# Changes to a minibinder against a Methylobacter acyl carrier protein

The target was an acyl carrier protein from Methylobacter, or possibly one domain of it.

Target sequence: MTPQAEHHLTRDHIFTVMQAQLKKLADSYETIPEEIHWSDSIMTDLGFDSITVVELCCAVEEALQIKELPLNQWLNEQSEKDGERYTIASFVDLVLSANAPH

Starting minibinder, 63 residues in three helices: SPFYDAVQFAKKFMPSEELAELISEAKEFFHKLMEEGGLSEEEAAIEAAIYLYSLFVEYMKNQ

Predicted structure:
């Protein structure tokens, strides 16, 4: 049985976890700025390719004990946007919505 | 993403630490395909997913 309090993720907590995972995943293929902003695009501002986005997703799932995020749906939705896409804020919202208690 | 699908499938059958090693190998292959093989990112991601499945099969054979 999981205590009720463990199901109440906040945007700030998810952001902190995501920032830690982004820094861990940065390698010879990606460079992470010292300051990461909510409006940064994971693809264009942080330089992540599609494989590294999967790594990030899996790392966040493991760190937050989430079974499976609807990453494929999110990727499709982001690809269809006319404005800012693949932002840290939108990924955080994906995590929140997938882990919302009922 | 066929790569995400492959990862989620493999997670059911192997520890996360060992899967991370296979993912690292597939990511290196992905980059070689683009840098040396001239594949697009989309093409390379598909090949990387196939490669990950082959690494997973090899892992299962050695259990």
């Amino acid at each position: 049985m999981t205590p009720q309090a463990e199901h109440h993720l906040t945007r700030d907590h998810i952001f902190t976890v995501m920032q830690a995972q982004l820094k861990k995943l940065a390698d010879s293929y990606e460079t992470i700025p010292e300051e990461i902003h909510w409006s940064d695009s994971i693809m264009t501002d942080l330089g992540f390719d599609s494989i590294t986005v999967v790594e990030l997703c899996c790392a966040v799932e493991e760190a937050l004990q989430i079974k499976e995020l609807p990453l494929n749906q999110w990727l499709n939705e982001q690809s269809e946007k006319d404005g800012e896409r693949y932002t840290i804020a939108s990924f955080v919202d994906l995590v929140l919505s997938a882990n919302a208690p009922h | 993403s066929p790569f995400y699908d492959a990862v989620q499938f493999a997670k059911k059958f192997m520890p996360s630490e060992e899967l991370a090693e296979l993912i690292s190998e597939a990511k290196e292959f992905f980059h070689k395909l683009m840098e040396e093989g001239g594949l697009s990112e989309e093409e390379a991601a598909i090949e990387a997913a196939i490669y990950l499945y082959s690494l997973f099969v090899e892992y299962m054979k050695n259990q």

The site combined a nonpolar patch (target I51, V54, C57, C58 and L71) with many acidic residues (target D27, E30, D49, E55, E61, E62 and E68). Binder helix 1 lay across the patch, helix 2 ran from target E62 toward the loop holding target Y29, and helix 3 reached target D49 and S50.

All structures and binding outcomes here were computed, not measured. Each variant was built on the running best, initially the starting design, and compared with it.

## D5E/E28D/A45S

For this binder, D5E/E28D/A45S was predicted to hinder binding. Binder E5 kept the hydrogen bond that D5 had made to target N72. Shortening binder E28 removed a marginal contact with target Y29, and binder residue 45 only grazed target S50 and I51 as either alanine or serine. These small differences did not explain the loss.

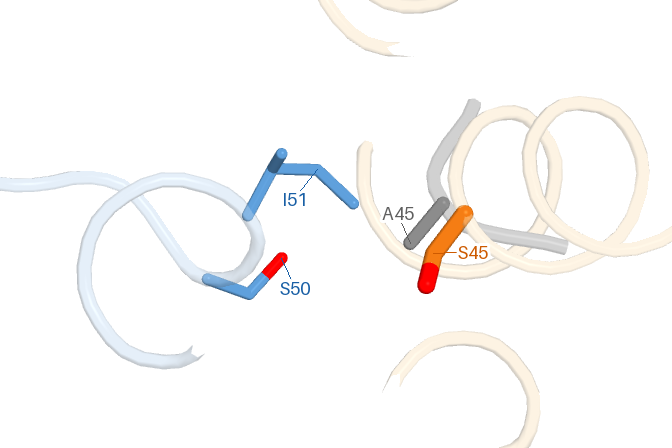
Binder change A45S, with the old side chain in gray, the new one in orange, and target S50 and I51 in blue. These views use one predicted model apiece and draw its polar contacts as dashes; the text goes by what most predictions agree on, which may be fewer bonds.

## S24K/E28D

The S24K/E28D variant was predicted to leave this binder far better able to bind the target. On helix 2, binder S24 had made no lasting contact, whereas K24 formed salt bridges with target D27 and E55. Binder D28 now hydrogen-bonded to target Y29, and binder V7 settled against target V54.

A long, positive side chain probably suited this acidic stretch, although neither change was tested alone. Both were carried forward in the new running best.

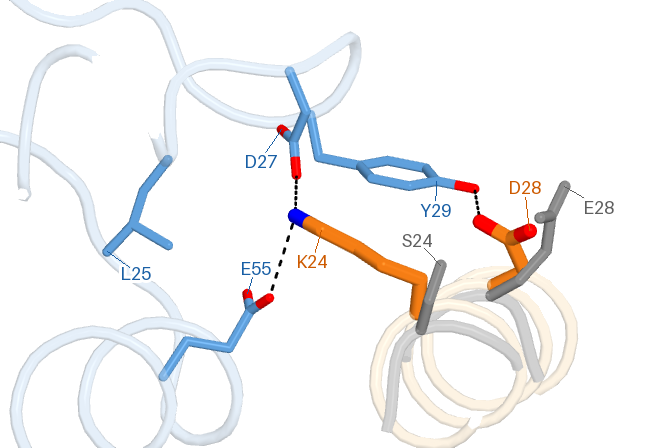
Binder changes S24K/E28D with target L25, D27, Y29 and E55.

## F3V/V7Q/K24Y

With F3V/V7Q/K24Y, the binder was expected to bind far less strongly. Binder F3 had rested on target I51 and V54, binder V7 on target V54, and binder K24 had paired with target D27 and E55. The variant could not be placed reliably, so its contacts were unknown. Less nonpolar surface on helix 1 and the missing charge on helix 2 were both plausible causes.

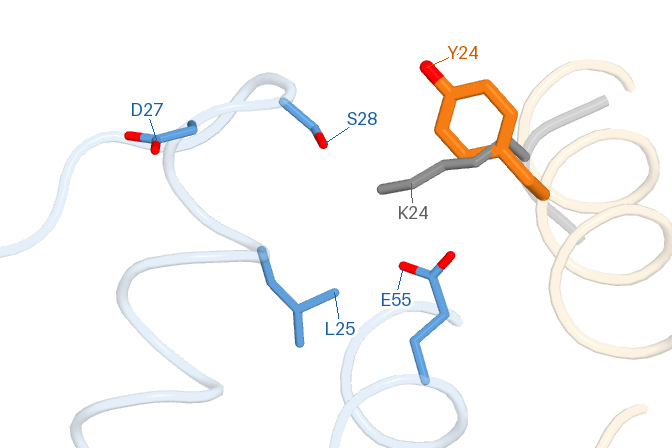
Binder change K24Y with target L25, D27, S28 and E55.

## D5E/K27I

After D5E/K27I, the complex was predicted to form far less readily. Binder K27 had formed salt bridges with target D27, E30 and E55 and a hydrogen bond to target T52. Isoleucine lay against target I51, T52 and E55 but could make none of those bonds. The links from binder K24 to target D27 and binder D28 to target Y29 also went, and binder E5 only brushed target N72. Removing a positive charge from the acidic cluster seemed the likeliest cause.

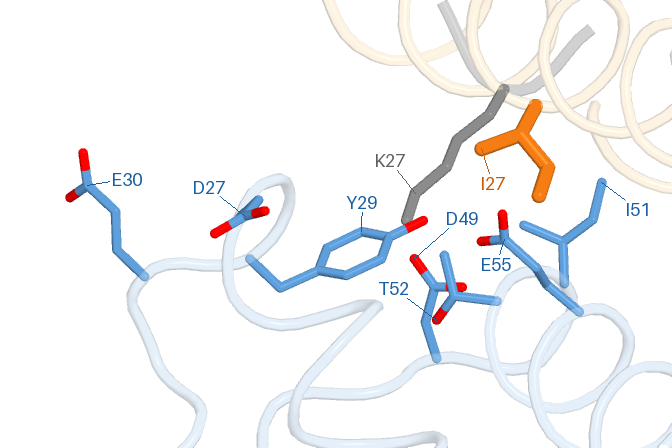
Binder change K27I with target D27, E30, I51, T52 and E55.

## F9E/F13Y/M34R

The computed outcome for F9E/F13Y/M34R, against the running best, was a loss. None of these binder positions touched the target consistently before or after, though binder Y4 lost its packing against target E68. The contacts explained little, but the more polar side chains may have disturbed the binder's own helix packing.

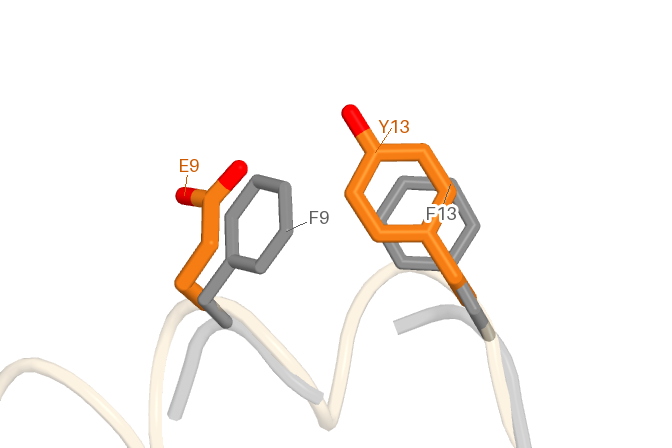
Binder changes F9E/F13Y, with no target residue near enough to draw.

## S16A/M34R/G37P

For this binder, S16A/M34R/G37P was modelled as roughly binding-neutral. Binder S16 on helix 2 had hydrogen-bonded to target E62, which alanine only skimmed, suggesting that the bond was dispensable. Binder residue 34 and loop residue 37 stayed off the interface. The changes were not kept.

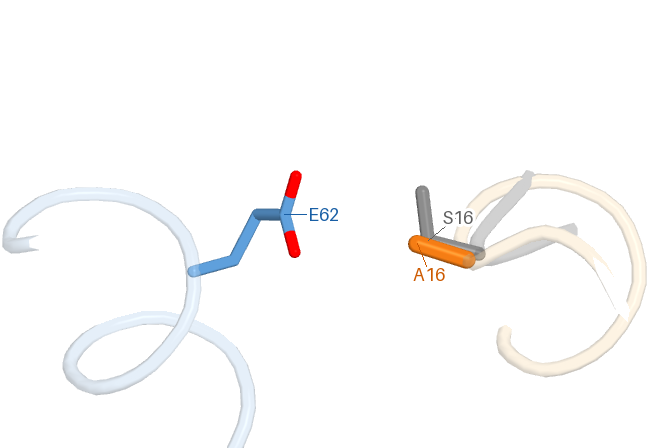
Binder change S16A with target E62.

## Y4K/D28A/A48Q

The Y4K/D28A/A48Q variant was predicted to leave the binder far less able to bind. Binder Y4 had nestled among target V54, C57, C58, E68 and L71 while hydrogen-bonding to target E61 and the L69 backbone. Binder D28 had bonded to target Y29, and binder A48 had sat at the edge of target I51. No trustworthy arrangement emerged for the variant. Losing the tyrosine ring was a likely cause, though the other changes could have contributed.

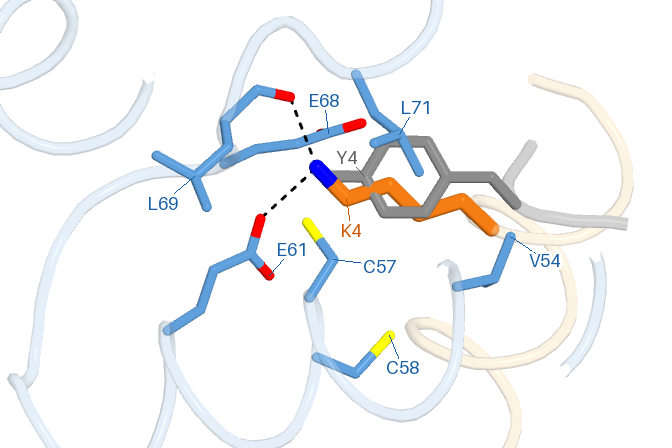
Binder change Y4K with target V54, C57, C58, E61, E68, L69 and L71.

## F3Y/Y4R

With F3Y/Y4R, the binder was expected to bind far less strongly. Binder Y3 kept the packing against target I51 and V54 and added a hydrogen bond to target E55. Binder R4 formed salt bridges with target E61 and E68 but no longer covered target C57, C58 or L71. Binder S1 and D5 also lost their hydrogen bonds to target N72. The new charge pairs apparently could not replace a ring in the nonpolar patch.

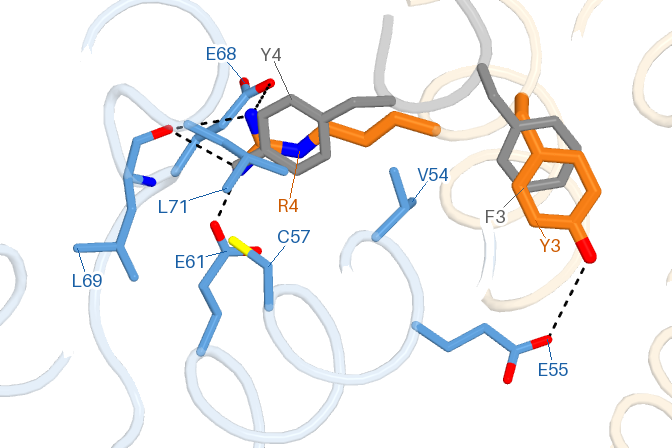
Binder changes F3Y/Y4R with target V54, E55, C57, E61, E68 and L71.

## K24N/H31Y/A45N

After K24N/H31Y/A45N, the complex was predicted to form far less readily. Binder N24, shorter and uncharged, gave up the salt bridges to target D27 and E55. Binder Y31 kept the histidine's hydrogen bond to target D49 but left target Y29, while binder N45 gained a hydrogen bond to target S50.

Nearby, binder K27 lost its bonds to target D27 and T52, binder D28 let go of target Y29, and binder E41 came close to the similarly charged target D49. Poorer charge matching probably outweighed the additions.

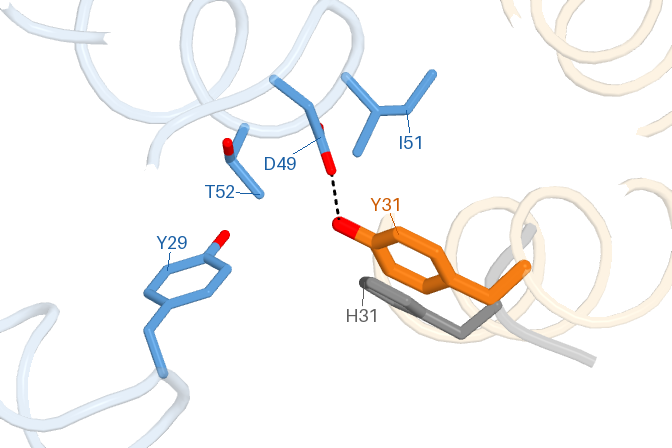
Binder change H31Y with target Y29, D49, I51 and T52.

## Y4R/I23L

The computed outcome for Y4R/I23L, against the running best, was a large loss. Binder L23 lay against target E55 as isoleucine had. Binder R4 again traded contact with target C57, C58 and L71 for salt bridges, and the hydrogen bonds to target N72 again vanished. Seeing the same pattern with a different companion change pointed toward Y4R.

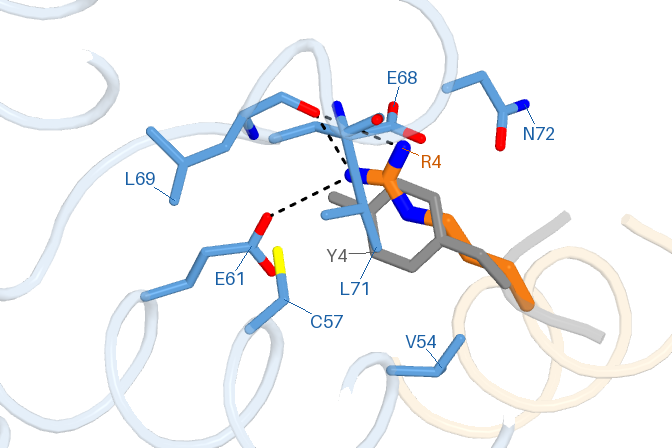
Binder change Y4R with target V54, C57, E61, E68, L71 and N72.

## V7A/S16A/G37P

For this binder, V7A/S16A/G37P was predicted to help binding. Binder V7 had pressed on target V54, whereas A7 only grazed target V54 and C58. Binder A16 packed against target E62 in place of the serine's hydrogen bond, and binder P37 stayed off the interface. Binder I23 now reached target C58, and binder K11 and K24 gained hydrogen bonds to the backbones of target I66 and L25, respectively.

A smaller residue at binder position 7 may have let the helices seat more closely. S16A/G37P had been about neutral alongside M34R, which hinted at V7A without isolating it. All three changes joined the running best.

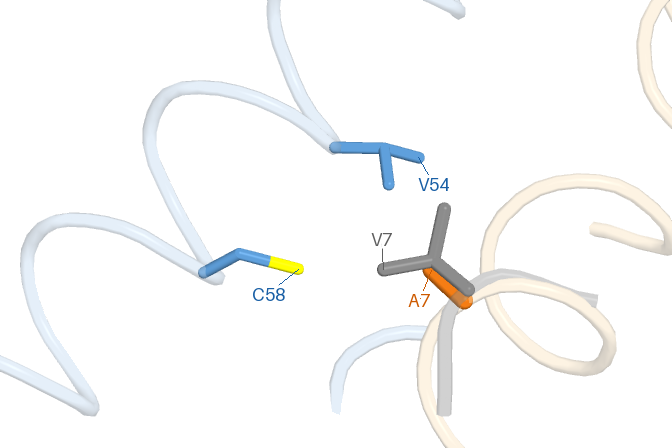
Binder change V7A with target V54 and C58.

## P2A/D5N/K61R

The P2A/D5N/K61R variant was predicted to leave the binder about as able to bind. Binder N5 preserved the aspartate's hydrogen bond to target N72, suggesting that this contact needed no charge. Binder positions 2 and 61 made no lasting contact in either form. The running best stood.

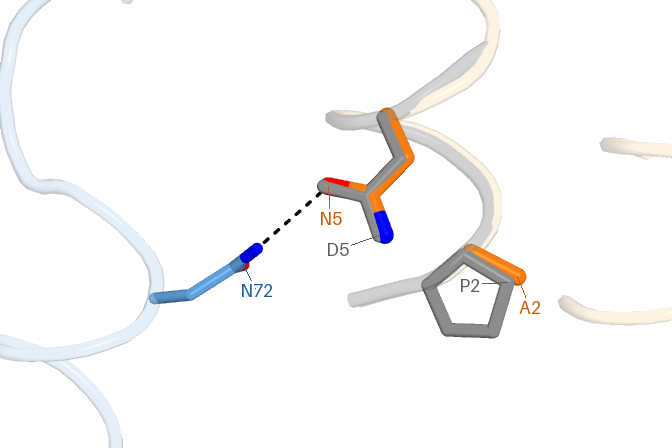
Binder changes P2A/D5N with target N72.

## I46V/Y53K/K61R

With I46V/Y53K/K61R, the binder was expected to bind about as strongly. All three positions lay on binder helix 3 and did not engage the target before or after, which probably explained the tolerance. None of the changes was kept.

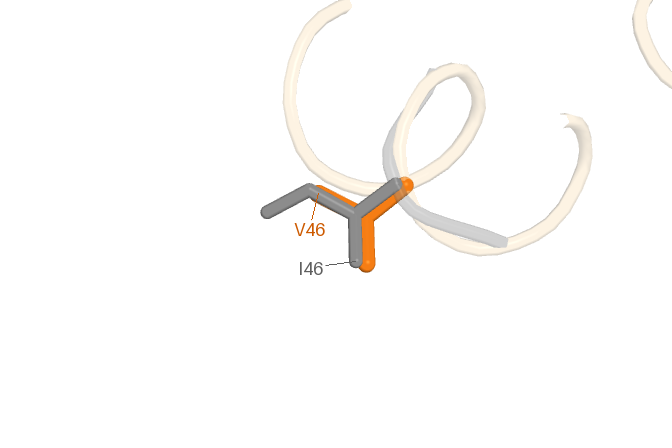
Binder change I46V, with no target residue near enough to draw.

## Y4I/A7G

After Y4I/A7G, the complex was predicted to form far less readily. Its geometry was too uncertain to show new contacts. Isoleucine, though nonpolar, lacked the ring and hydroxyl with which binder Y4 had engaged the site. Glycine, replacing the alanine beside target V54 and C58, may also have loosened binder helix 1.

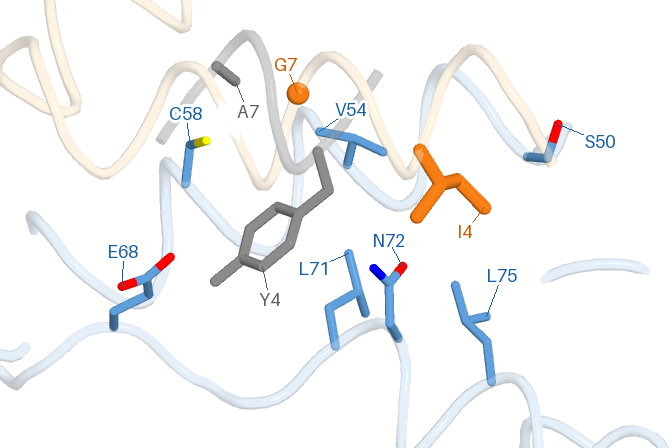
Binder changes Y4I/A7G with target V54, C58, E68, L71 and N72.

## S1Q/A16L/A48V

The computed outcome for S1Q/A16L/A48V, against the running best, was a large loss. Binder Q1 kept its backbone hydrogen bond to target N72 and added contact with target L75. Binder L16 still rested on target E62, and binder V48 still only brushed target I51. However, binder K11 lost its hydrogen bonds to the backbone of target I66 and K67, and binder I23 left target C58. The added bulk may have prevented close seating, but no single change could be blamed.

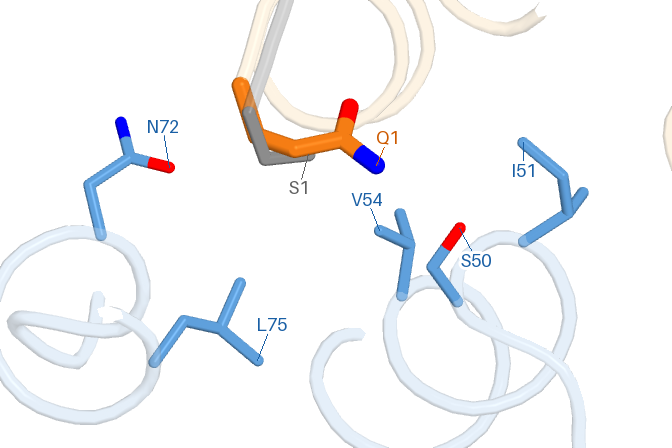
Binder change S1Q with target S50, I51, V54, N72 and L75.

## Y4F/E41R/A48S

For this binder, Y4F/E41R/A48S was predicted to hinder binding severely. Binder Y4 had hydrogen-bonded to target E61 and the L69 backbone, binder E41 had bonded to the backbone of target S50, and binder A48 had skimmed target I51. The variant had no reliable placement. Because phenylalanine kept the ring, the tyrosine hydroxyl may have mattered too, although E41R or A48S could also have been responsible.

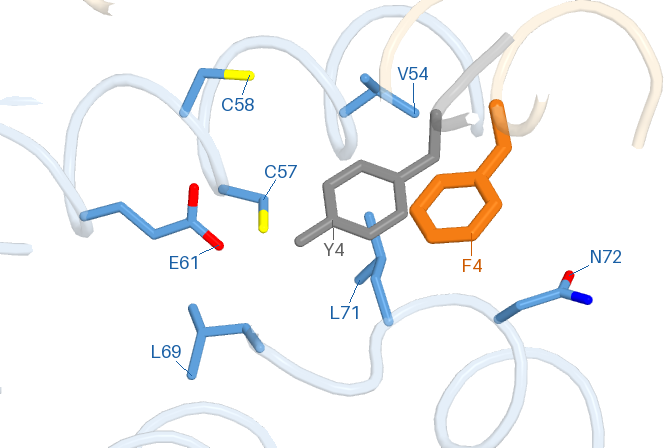
Binder change Y4F with target V54, C57, C58, E61, L69 and L71.

## S24K/E28D with V7A/S16A/G37P

The best design overall carried V7A/S16A/S24K/E28D/G37P. It was predicted to bind far better than the start, and its interface was modelled with confidence.

Final sequence: SPFYDAAQFAKKFMPAEELAELIKEAKDFFHKLMEEPGLSEEEAAIEAAIYLYSLFVEYMKNQ

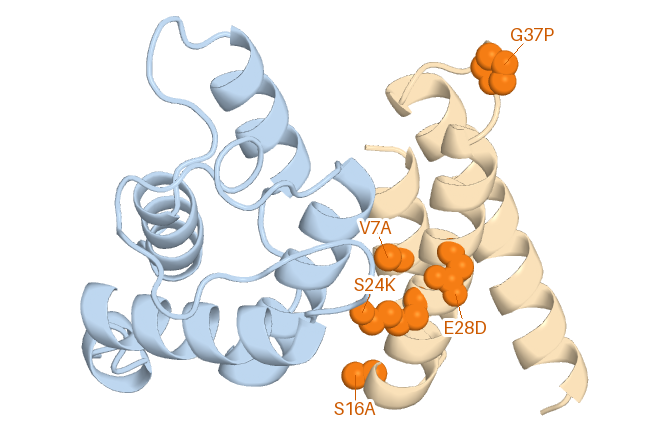
The whole final complex, with the target in pale blue, the binder in pale orange, and side chains that differ from the start as orange spheres.

On binder helix 1, the predictions favored tyrosine at position 4, with its ring on the nonpolar patch and hydrogen bonds to target E61 and the L69 backbone. Every variant replacing it fared far worse, though each carried other changes. Around it, the favored design had aromatic F3 against target I51 and V54, aspartate or asparagine at position 5 for target N72, and polar Q8 and positive K11 for target E61. Small alanines appeared to suit binder positions 7 and 16.

On binder helix 2, the predictions favored lysines at positions 24 and 27, facing the acidic cluster of target D27, E30 and E55. Binder D28 and H31 supplied hydrogen bonds to target Y29 and D49, while binder I23 and F30 supplied nonpolar packing.

The predictions argued against trading binder Y4 for a charged residue, removing either of those lysines, or enlarging binder positions 1, 16 and 48 together. Positive charge appeared to pay where it reached target acids without giving up the nonpolar patch.